Engineer: The target is a Com family DNA-binding transcriptional regulator from Mesorhizobium.

Target sequence: MPIPQYLNDHNLSFECPRCHHPIVRKGSWFKVIAIFECPACHAALRLGYPEKLRIFESHKHLIDRPADH

Starting antibody Fv, numbered sequentially along each chain: VH: QVQLVESGGGVVRPGRSLRLSCAASGFTLSDYEMNWVRQAPGKGLEWVAYISGYSRSTYYRDSVKGRFTISRDDSKNTLYLQMNSLRTEDTAVYYCAREPHYYEGSYHKESGLDVWGLGTTVTVSS VL: DIVMTQSPLSLSVTPGEPASISCRSSQSLLFYPNDDELDWYLQKPGHSPQLLIYLVSNRASGVPDRFSGSGSGTEYTLKISRVEAEDVGVYYCMQFMGASLTFGQGTKLEIK

Co-folded model of the target and the binder:
């Protein structure tokens, strides 16, 4: 699976690209979701490979936590 | 060599069913998200359906919802499109296309529908 | 659905001359800065489509540097600096911001 296991239980955040509502989901959610509905504006949007990459990169500071995670 | 080959097209009457297959070689299908895209004779490209890696999510264009089902059998490295209740407006060449899947801790420079199949022709006529 | 509108729909170009194709989206394709969700595809006569440009401006592997893409928000441009005979075909822009992928109508490029 492409999502790092150490991020599975961390809260990752991003903004809806249409309405900018903050969306917070566990890292494991990104592993299975490619299409989501914004909880605020209800737009049906893709969360594609580039966007997942940017979201994970913006949370890479969580990678420096103890290696046993 | 990376390749996608569709099969299962044919000529059928409206209301019948067809099942398209898309056989992948040179890569592991489960590492990729997959799409079906169609092209009516003399027309542009039209997206049909999407399936995520490991068959977790599917999404369909509105005009095929409830009639078409995308699926994958990763043990056979094969993508499918089950097409029920076919209509004349479904007449097209059908392509499968792969889409990069997010990979753990790394990012790839490639994006987009980077490999397309050869196409298989579906004709729905009375 | 996000509507993609291409202009022109047909182009006849003398070999060696430049070509420019525009694509407009009905909604912004900007997700993050520099991450507009827009690709370009080329379908040569008798062939399957092939990825040409991804994320506005990145050339796919094997694509000559005479192809370039630009734009942001709702307006995007594909340019060919010097058209060659092998560039003949139909060019499509595609958005992947919405759950439904949508293509522009296509621009047919021919050699004059």
């Amino acid at each position: 699976m492409p999502i790092p296991q150490y991020l599975n239980d961390h809260n990752l955040s991003f903004e809806c690209p249409r309405c900018h509502h903050p969306i917070v989901r566990k890292g494991s959610w990104f592993k299975v979701i490619a299409i989501f509905e914004c909880p605020a504006c209800h737009a049906a949007l893709r969360l594609g490979y580039p966007e997942k990459l940017r979201i994970f990169e913006s949370h890479k500071h969580l990678i420096d936590r103890p290696a046993d995670h | 060599q990376v390749q996608l080959v569709e099969s299962g097209g044919g000529v059928v009457r409206p209301g019948r069913s067809l099942r398209l297959s898309c056989a992948a070689s040179g890569f592991t299908l489960s590492d990729y998200e997959m799409n079906w895209v169609r092209q009516a004779p003399g027309k542009g490209l039209e997206w049909v359906a999407y399936i995520s890696g490991y068959s977790r999510s599917t999404y369909y264009r509105d005009s095929v919802k409830g009639r078409f089902t995308i699926s994958r059998d990763d043990s056979k490295n094969t993508l499918y499109l089950q097409m029920n209740s076919l209509r004349t407006e479904d007449t097209a060449v059908y392509y499968c296309a792969r889409e990069p899947h997010y990979y753990e801790g790394s990012y790839h420079k490639e994006s987009g529908l980077d490999v397309w199949g050869l196409g298989t022709t579906v004709t729905v006529s009375s | 659905d996000i509507v993609m509108t291409q202009s022109p729909l047909s182009l006849s170009v003398t070999p060696g001359e430049p070509a420019s194709i525009s694509c407009r989206s009905s909604q912004s394709l900007l997700f993050y800065p520099n991450d507009d969700e827009l690709d370009w595809y080329l379908q040569k006569p008798g062939h399957s489509p092939q990825l040409l440009i991804y994320l506005v401006s990145n050339r796919a592997s094997g694509v000559p540097d005479r192809f370039s893409g630009s734009g942001s928000g709702t307006e995007y441009t594909l340019k060919i600096s010097r058209v060659e005979a092998e560039d003949v075909g139909v060019y499509y822009c595609m958005q992947f911001m919405g759950a439904s992928l949508t293509f522009g109508q296509g621009t047919k490029l021919e050699i004059k």

Analyst: All structures and outcomes here come from comparing computational predictions, not from measurement.

Engineer: What does heavy-chain S106R do?

Analyst: Computed binding stays about the same. Heavy-chain Ser106, in CDR-H3, only grazes target Tyr49, and arginine merely brushes target Pro2 and Tyr49. Heavy-chain Glu104 gains a contact with target Lys31, but the added charge finds no partner. The starting sequence remains the working design.

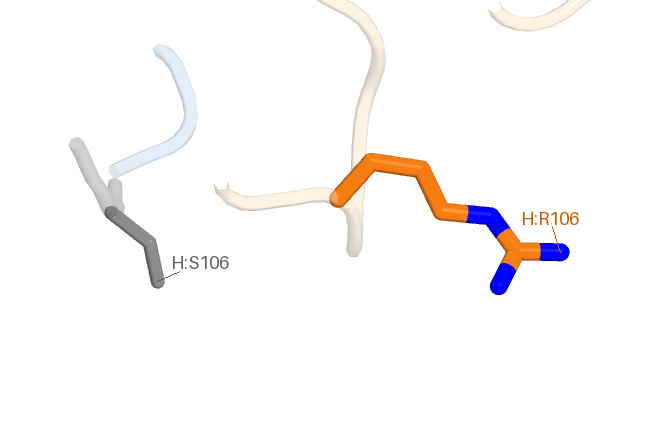
Heavy-chain S106R, with the old binder laid onto the new pose, the old side chain gray and the new orange; target residues, blue in close-ups, are too distant to appear. Only one of the repeated predictions is pictured each time, with dashes for its possible hydrogen bonds; the description keeps to bonds found in a majority of the models.

Engineer: And heavy-chain H101Y with E104L?

Analyst: That variant is predicted to bind worse and is dropped. In CDR-H3, His101 lightly touches target Lys31, while Glu104 has no steady partner. With both replaced, the antibody cannot be placed reliably, and those sparse contacts do not explain why.

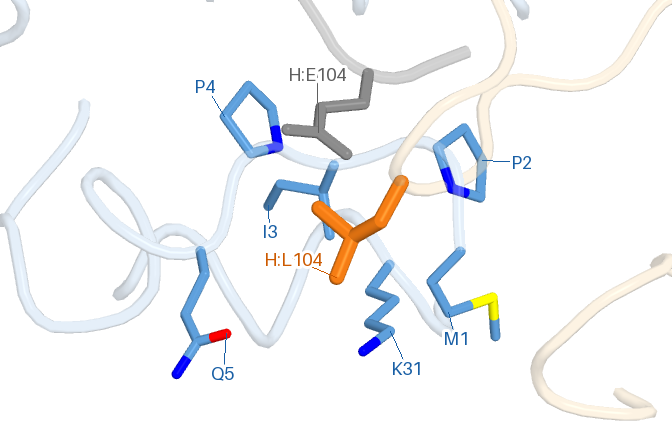
Heavy-chain E104L, laid onto the earlier design's pose, with target Met1 through Gln5 and Lys31.

Engineer: How about heavy-chain Y59W?

Analyst: There is no clear predicted change. Tyr59, in CDR-H2, rests against target Ile35. The larger tryptophan also reaches target Ala44, and heavy-chain Tyr102 picks up target Met1. Either aromatic ring seems adequate for this nonpolar patch, so tyrosine stays.

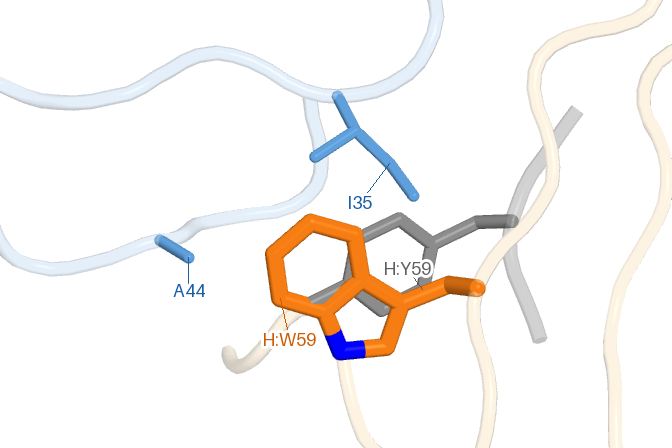
Heavy-chain Y59W with target Ile35 and Ala44.

Engineer: What about heavy-chain S106V together with light-chain L101Y?

Analyst: Computed binding goes down, and neither is kept. Heavy-chain Ser106 is peripheral, whereas light-chain Leu101, in CDR-L3, lies against target Arg46. The variant has no dependable pose. Tyrosine may crowd that arginine, which also forms a salt bridge with heavy-chain Glu99, but the two substitutions cannot be separated.

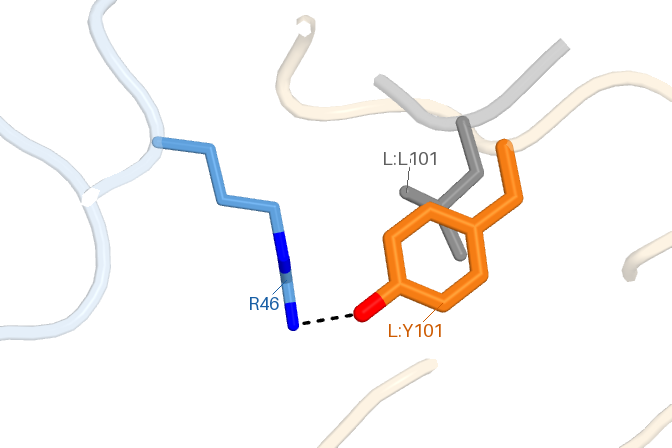
Light-chain L101Y with target Arg46.

Engineer: How does heavy-chain Y54M fare?

Analyst: It is predicted to bind about as well. Tyr54, in CDR-H2, makes no consistent contact, and methionine only skims target Lys31, while heavy-chain Tyr102 loses its packing against target Pro2. Neither side chain appears to contribute much in this setting, and the working design keeps tyrosine.

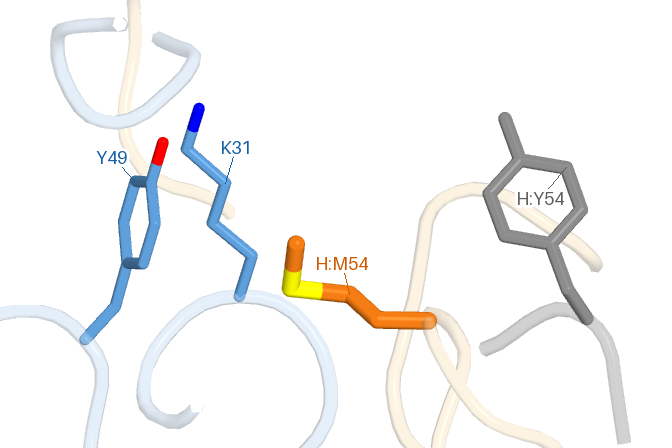
Heavy-chain Y54M, with the old binder laid onto the new pose, beside target Lys31 and Tyr49.

Engineer: And heavy-chain H101Y alone?

Analyst: Computed binding is essentially level, so histidine stays. A glancing contact with target Lys31 becomes a glancing contact with target Tyr49. This suggests that the earlier paired loss comes from heavy-chain E104L, or from the combination.

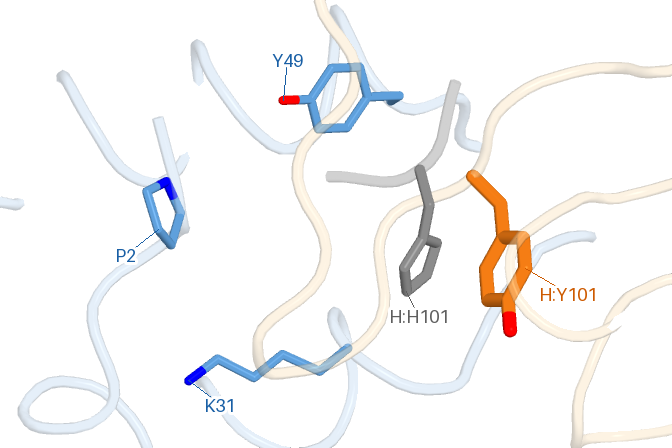
Heavy-chain H101Y with target Pro2, Lys31 and Tyr49.

Engineer: What happens with light-chain L30E?

Analyst: It gives a predicted gain and enters the working design. At this CDR-L1 position, leucine and glutamate both just brush target Pro17. Elsewhere, heavy-chain His101 settles against target Ala34, while light-chain Asp35 and Glu37 lose packing against target Arg54 and Glu51, respectively. Glutamate may suit a position at the interface's edge better than a greasy leucine, but the contacts offer no clear explanation.

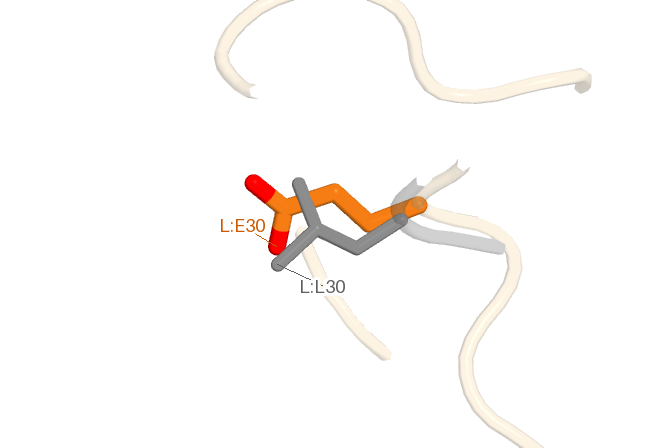
Light-chain L30E, with no target residue near enough to be drawn.

Engineer: What does light-chain D35K do?

Analyst: It brings a large predicted loss and is discarded. Asp35, in CDR-L1, sits near the like charge of target Glu51 but forms a salt bridge with target Arg54. With lysine, no reliable complex emerges. Reversing the charge plausibly turns attraction to the arginine into repulsion, outweighing any relief near the glutamate.

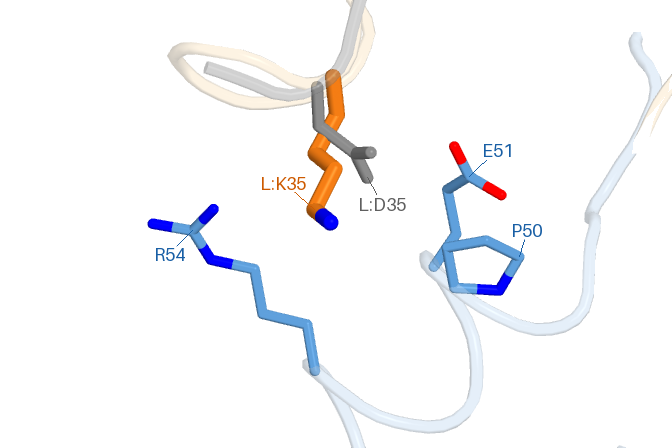
Light-chain D35K with target Pro50, Glu51 and Arg54.

Engineer: And light-chain Y32F?

Analyst: Computed binding goes up, and the working design now carries it alongside L30E. Tyr32, in CDR-L1, lies against Glu51, Arg54 and Ile55 on a target helix. Phenylalanine keeps those contacts and adds target Phe14, while light-chain Ser28 gains a backbone hydrogen bond to target Arg18. Removing the hydroxyl probably lets the ring fit a nonpolar patch without burying a polar group.

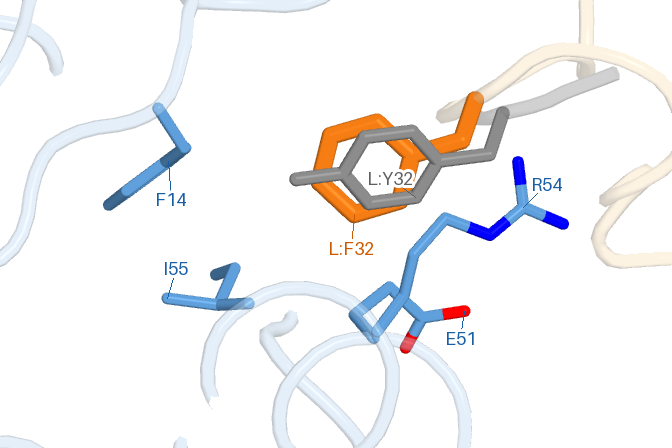
Light-chain Y32F with target Phe14, Glu51, Arg54 and Ile55.

Engineer: How about heavy-chain Y50P with light-chain A99I?

Analyst: The pair is predicted to bind far worse and is left out. Heavy-chain Tyr50, in CDR-H2, presses against target Ile35 and Arg46, and proline holds neither. In CDR-L3, isoleucine keeps Ala99's packing against target Ile35 and Ala44 but loses its backbone hydrogen bonds to target Ala44 and Arg46. Light-chain Gly98 and Ser28 lose backbone hydrogen bonds too.

New contacts from heavy-chain Tyr54 to target Val32 and heavy-chain His108 to target Tyr49 do not compensate. Both the missing ring and a loop displaced by the branched isoleucine could contribute.

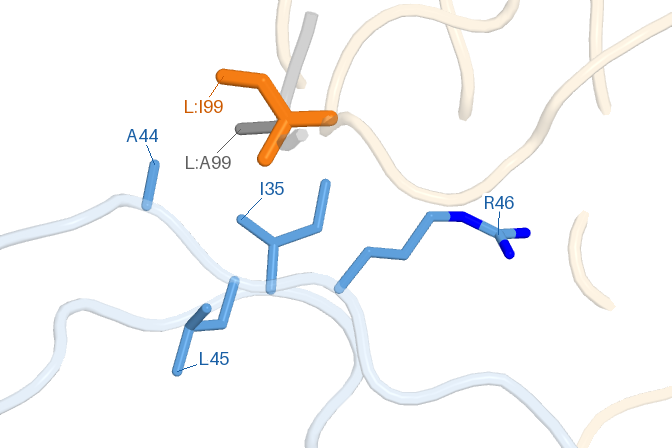
Light-chain A99I with target Ile35, Ala44, Leu45 and Arg46.

Engineer: What comes of heavy-chain E104D?

Analyst: Predicted binding hardly moves, so glutamate stays. It grazes target Gln5 and Lys31, and the shorter aspartate grazes only Lys31. With the charge preserved and no firm contact at stake, there seems little to gain or lose.

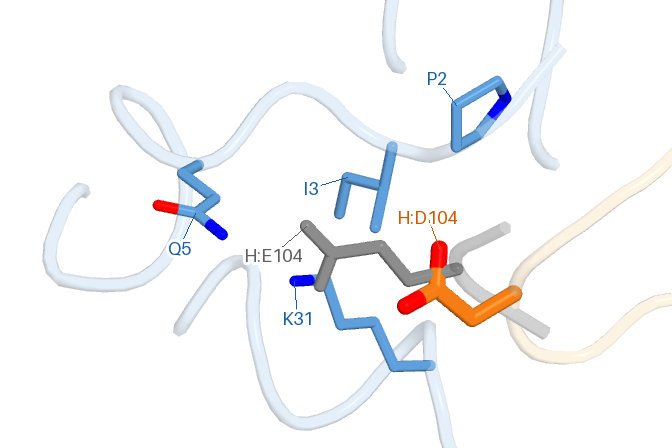
Heavy-chain E104D with target Pro2, Ile3, Gln5 and Lys31.

Engineer: And light-chain M97W?

Analyst: That is a predicted loss, and methionine is retained. Met97, in CDR-L3, touches target Pro17 and makes a backbone-to-backbone hydrogen bond with target Arg46. Tryptophan keeps both and adds packing against target Arg18 and Leu45. However, light-chain Gln27 and Ser28 lose their hydrogen bonds to that Arg18, and light-chain Phe31 leaves target Phe14. The bulky ring apparently gains its contacts at the expense of CDR-L1.

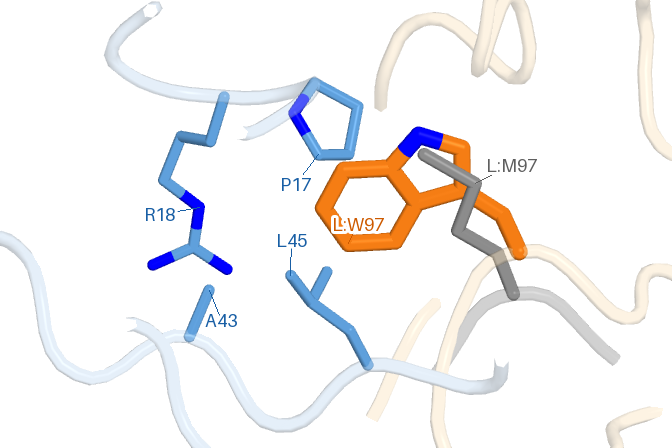
Light-chain M97W with target Pro17, Arg18, Ala43 and Leu45.

Engineer: What about light-chain P33W plus A99S?

Analyst: Computed binding goes down sharply, so neither carries forward. Pro33, in CDR-L1, makes a backbone hydrogen bond to target Arg54, and light-chain Ala99 bonds to the target strand at Ala44 and Arg46. The variant's placement is too uncertain to read new contacts. Replacing rigid proline may reshape its loop, and polar serine may suit target Ile35 poorly, but neither effect is isolated.

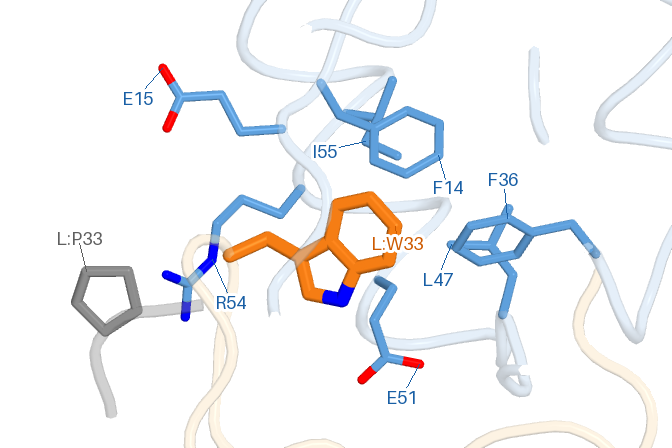
Light-chain P33W, laid onto the earlier design's pose, with target residues including Phe14, Glu51, Arg54 and Ile55.

Engineer: How do heavy-chain E104P and light-chain E37H fare together?

Analyst: They are predicted to bind better, and both join the working design. Light-chain Glu37, in CDR-L1, puts a negative charge near target Glu51, and histidine replaces that likely repulsion with a hydrogen bond. Heavy-chain Pro104 sits against target Lys31, which glutamate only brushes, and may stiffen CDR-H3. An acid is evidently not essential there.

Heavy-chain Tyr54 also gains packing against target Val32, heavy-chain Tyr102 a backbone hydrogen bond to target Lys52, and light-chain Phe96 contact with target Arg46. Light-chain Ala99 loses its packing against target Ala44. Neither substitution can take the credit alone.

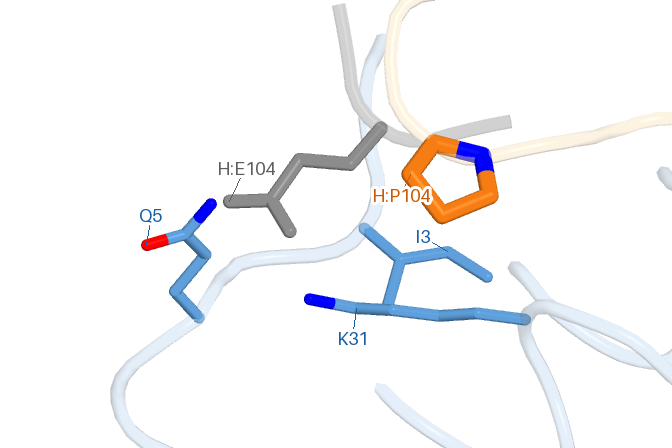
Heavy-chain E104P with target Ile3, Gln5 and Lys31.

Engineer: And light-chain D35K with M97D?

Analyst: The predicted loss is large, and the working design is unchanged. Light-chain Met97 now lies against target Pro17 and Arg18 while bonding to the backbone of target Arg46. A short, charged aspartate may sacrifice that packing, though there is no trustworthy pose to check. D35K is already costly alone in the earlier background, so M97D's share is unknown. Light-chain Asp35 remains near target Glu51 but no longer shows its salt bridge, so breaking that bridge may not be the whole explanation.

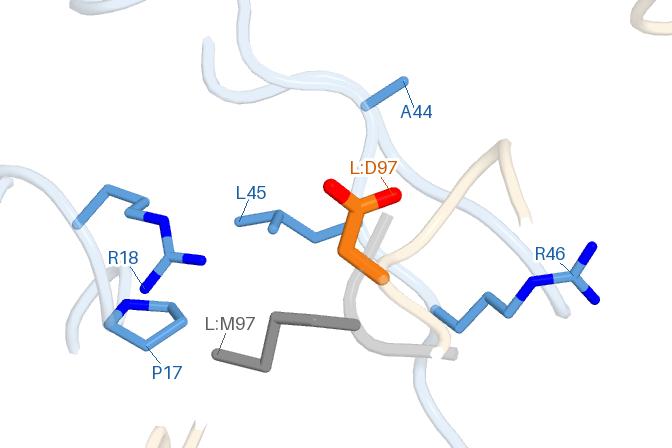
Light-chain M97D, laid onto the earlier design's pose, with target Pro17, Arg18, Ala44, Leu45 and Arg46.

Engineer: What do light-chain F96Y and G98Q do?

Analyst: Computed binding is about even, and neither is adopted. In CDR-L3, tyrosine meets target Arg46 more loosely than Phe96 does, while glutamine preserves Gly98's backbone hydrogen bond to it. Light-chain Phe32 loses contact with target Phe14. Position 98 may tolerate the change because its bond needs no side chain.

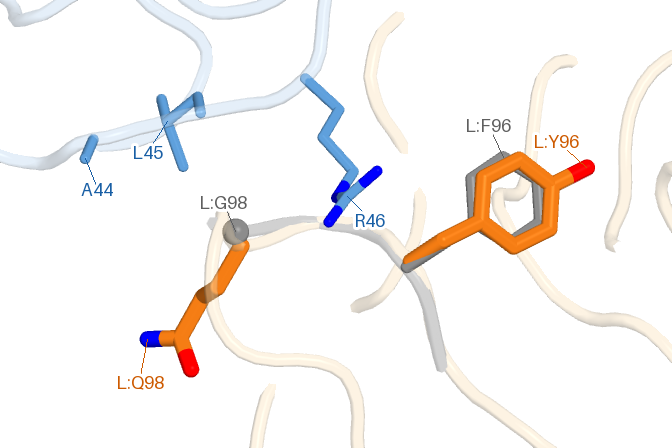
Light-chain G98Q and F96Y with target Ala44, Leu45 and Arg46.

Engineer: Which design comes out best overall?

Analyst: The one with heavy-chain E104P and light-chain L30E, Y32F and E37H. It is predicted to bind far better than the start, with a confidently modelled interface.

Its sequence: VH: QVQLVESGGGVVRPGRSLRLSCAASGFTLSDYEMNWVRQAPGKGLEWVAYISGYSRSTYYRDSVKGRFTISRDDSKNTLYLQMNSLRTEDTAVYYCAREPHYYPGSYHKESGLDVWGLGTTVTVSS VL: DIVMTQSPLSLSVTPGEPASISCRSSQSLEFFPNDDHLDWYLQKPGHSPQLLIYLVSNRASGVPDRFSGSGSGTEYTLKISRVEAEDVGVYYCMQFMGASLTFGQGTKLEIK

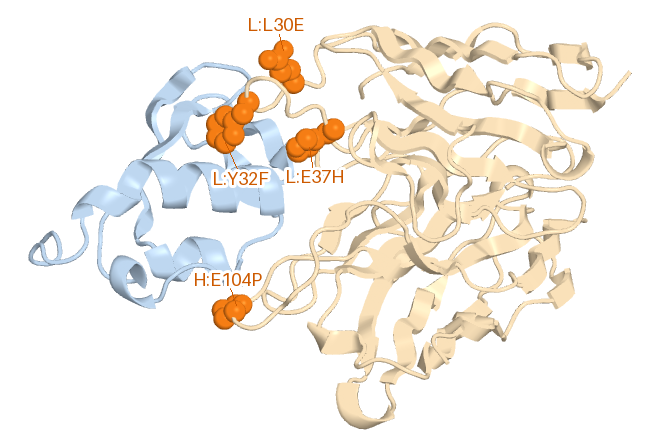
The whole final complex, with the target pale blue, the binder pale orange and side chains that differ from the start as orange spheres.

Engineer: What does this target want from a binder?

Analyst: The predictions favor surrounding target Arg46 with an acid at heavy-chain 99 and packing from heavy-chain Tyr50 and light-chain Phe96 and Leu101. Light-chain residues 97 to 99 add backbone hydrogen bonds to that target strand, with flexible methionine preferred at 97 and small alanine retained at 99. Heavy-chain aromatics at 50 and 59 cover target Ile35, and heavy-chain Tyr102 meets target Ile3 and Tyr49.

Around target Phe14 and the nearby helix, they favor phenylalanines at light-chain 31 and 32, with glutamate at the peripheral position 30. They also favor a hydrogen-bonding histidine at light-chain 37, facing target Glu51, in combination with proline at heavy-chain 104.

They argue against lysine at light-chain 35 and tryptophan at light-chain 97. Paired variants suggest, less certainly, leaving heavy-chain Tyr50 and light-chain Pro33, Ala99 and Leu101 alone and avoiding leucine at heavy-chain 104. Extra bulk is not predicted to help when it costs neighboring hydrogen bonds.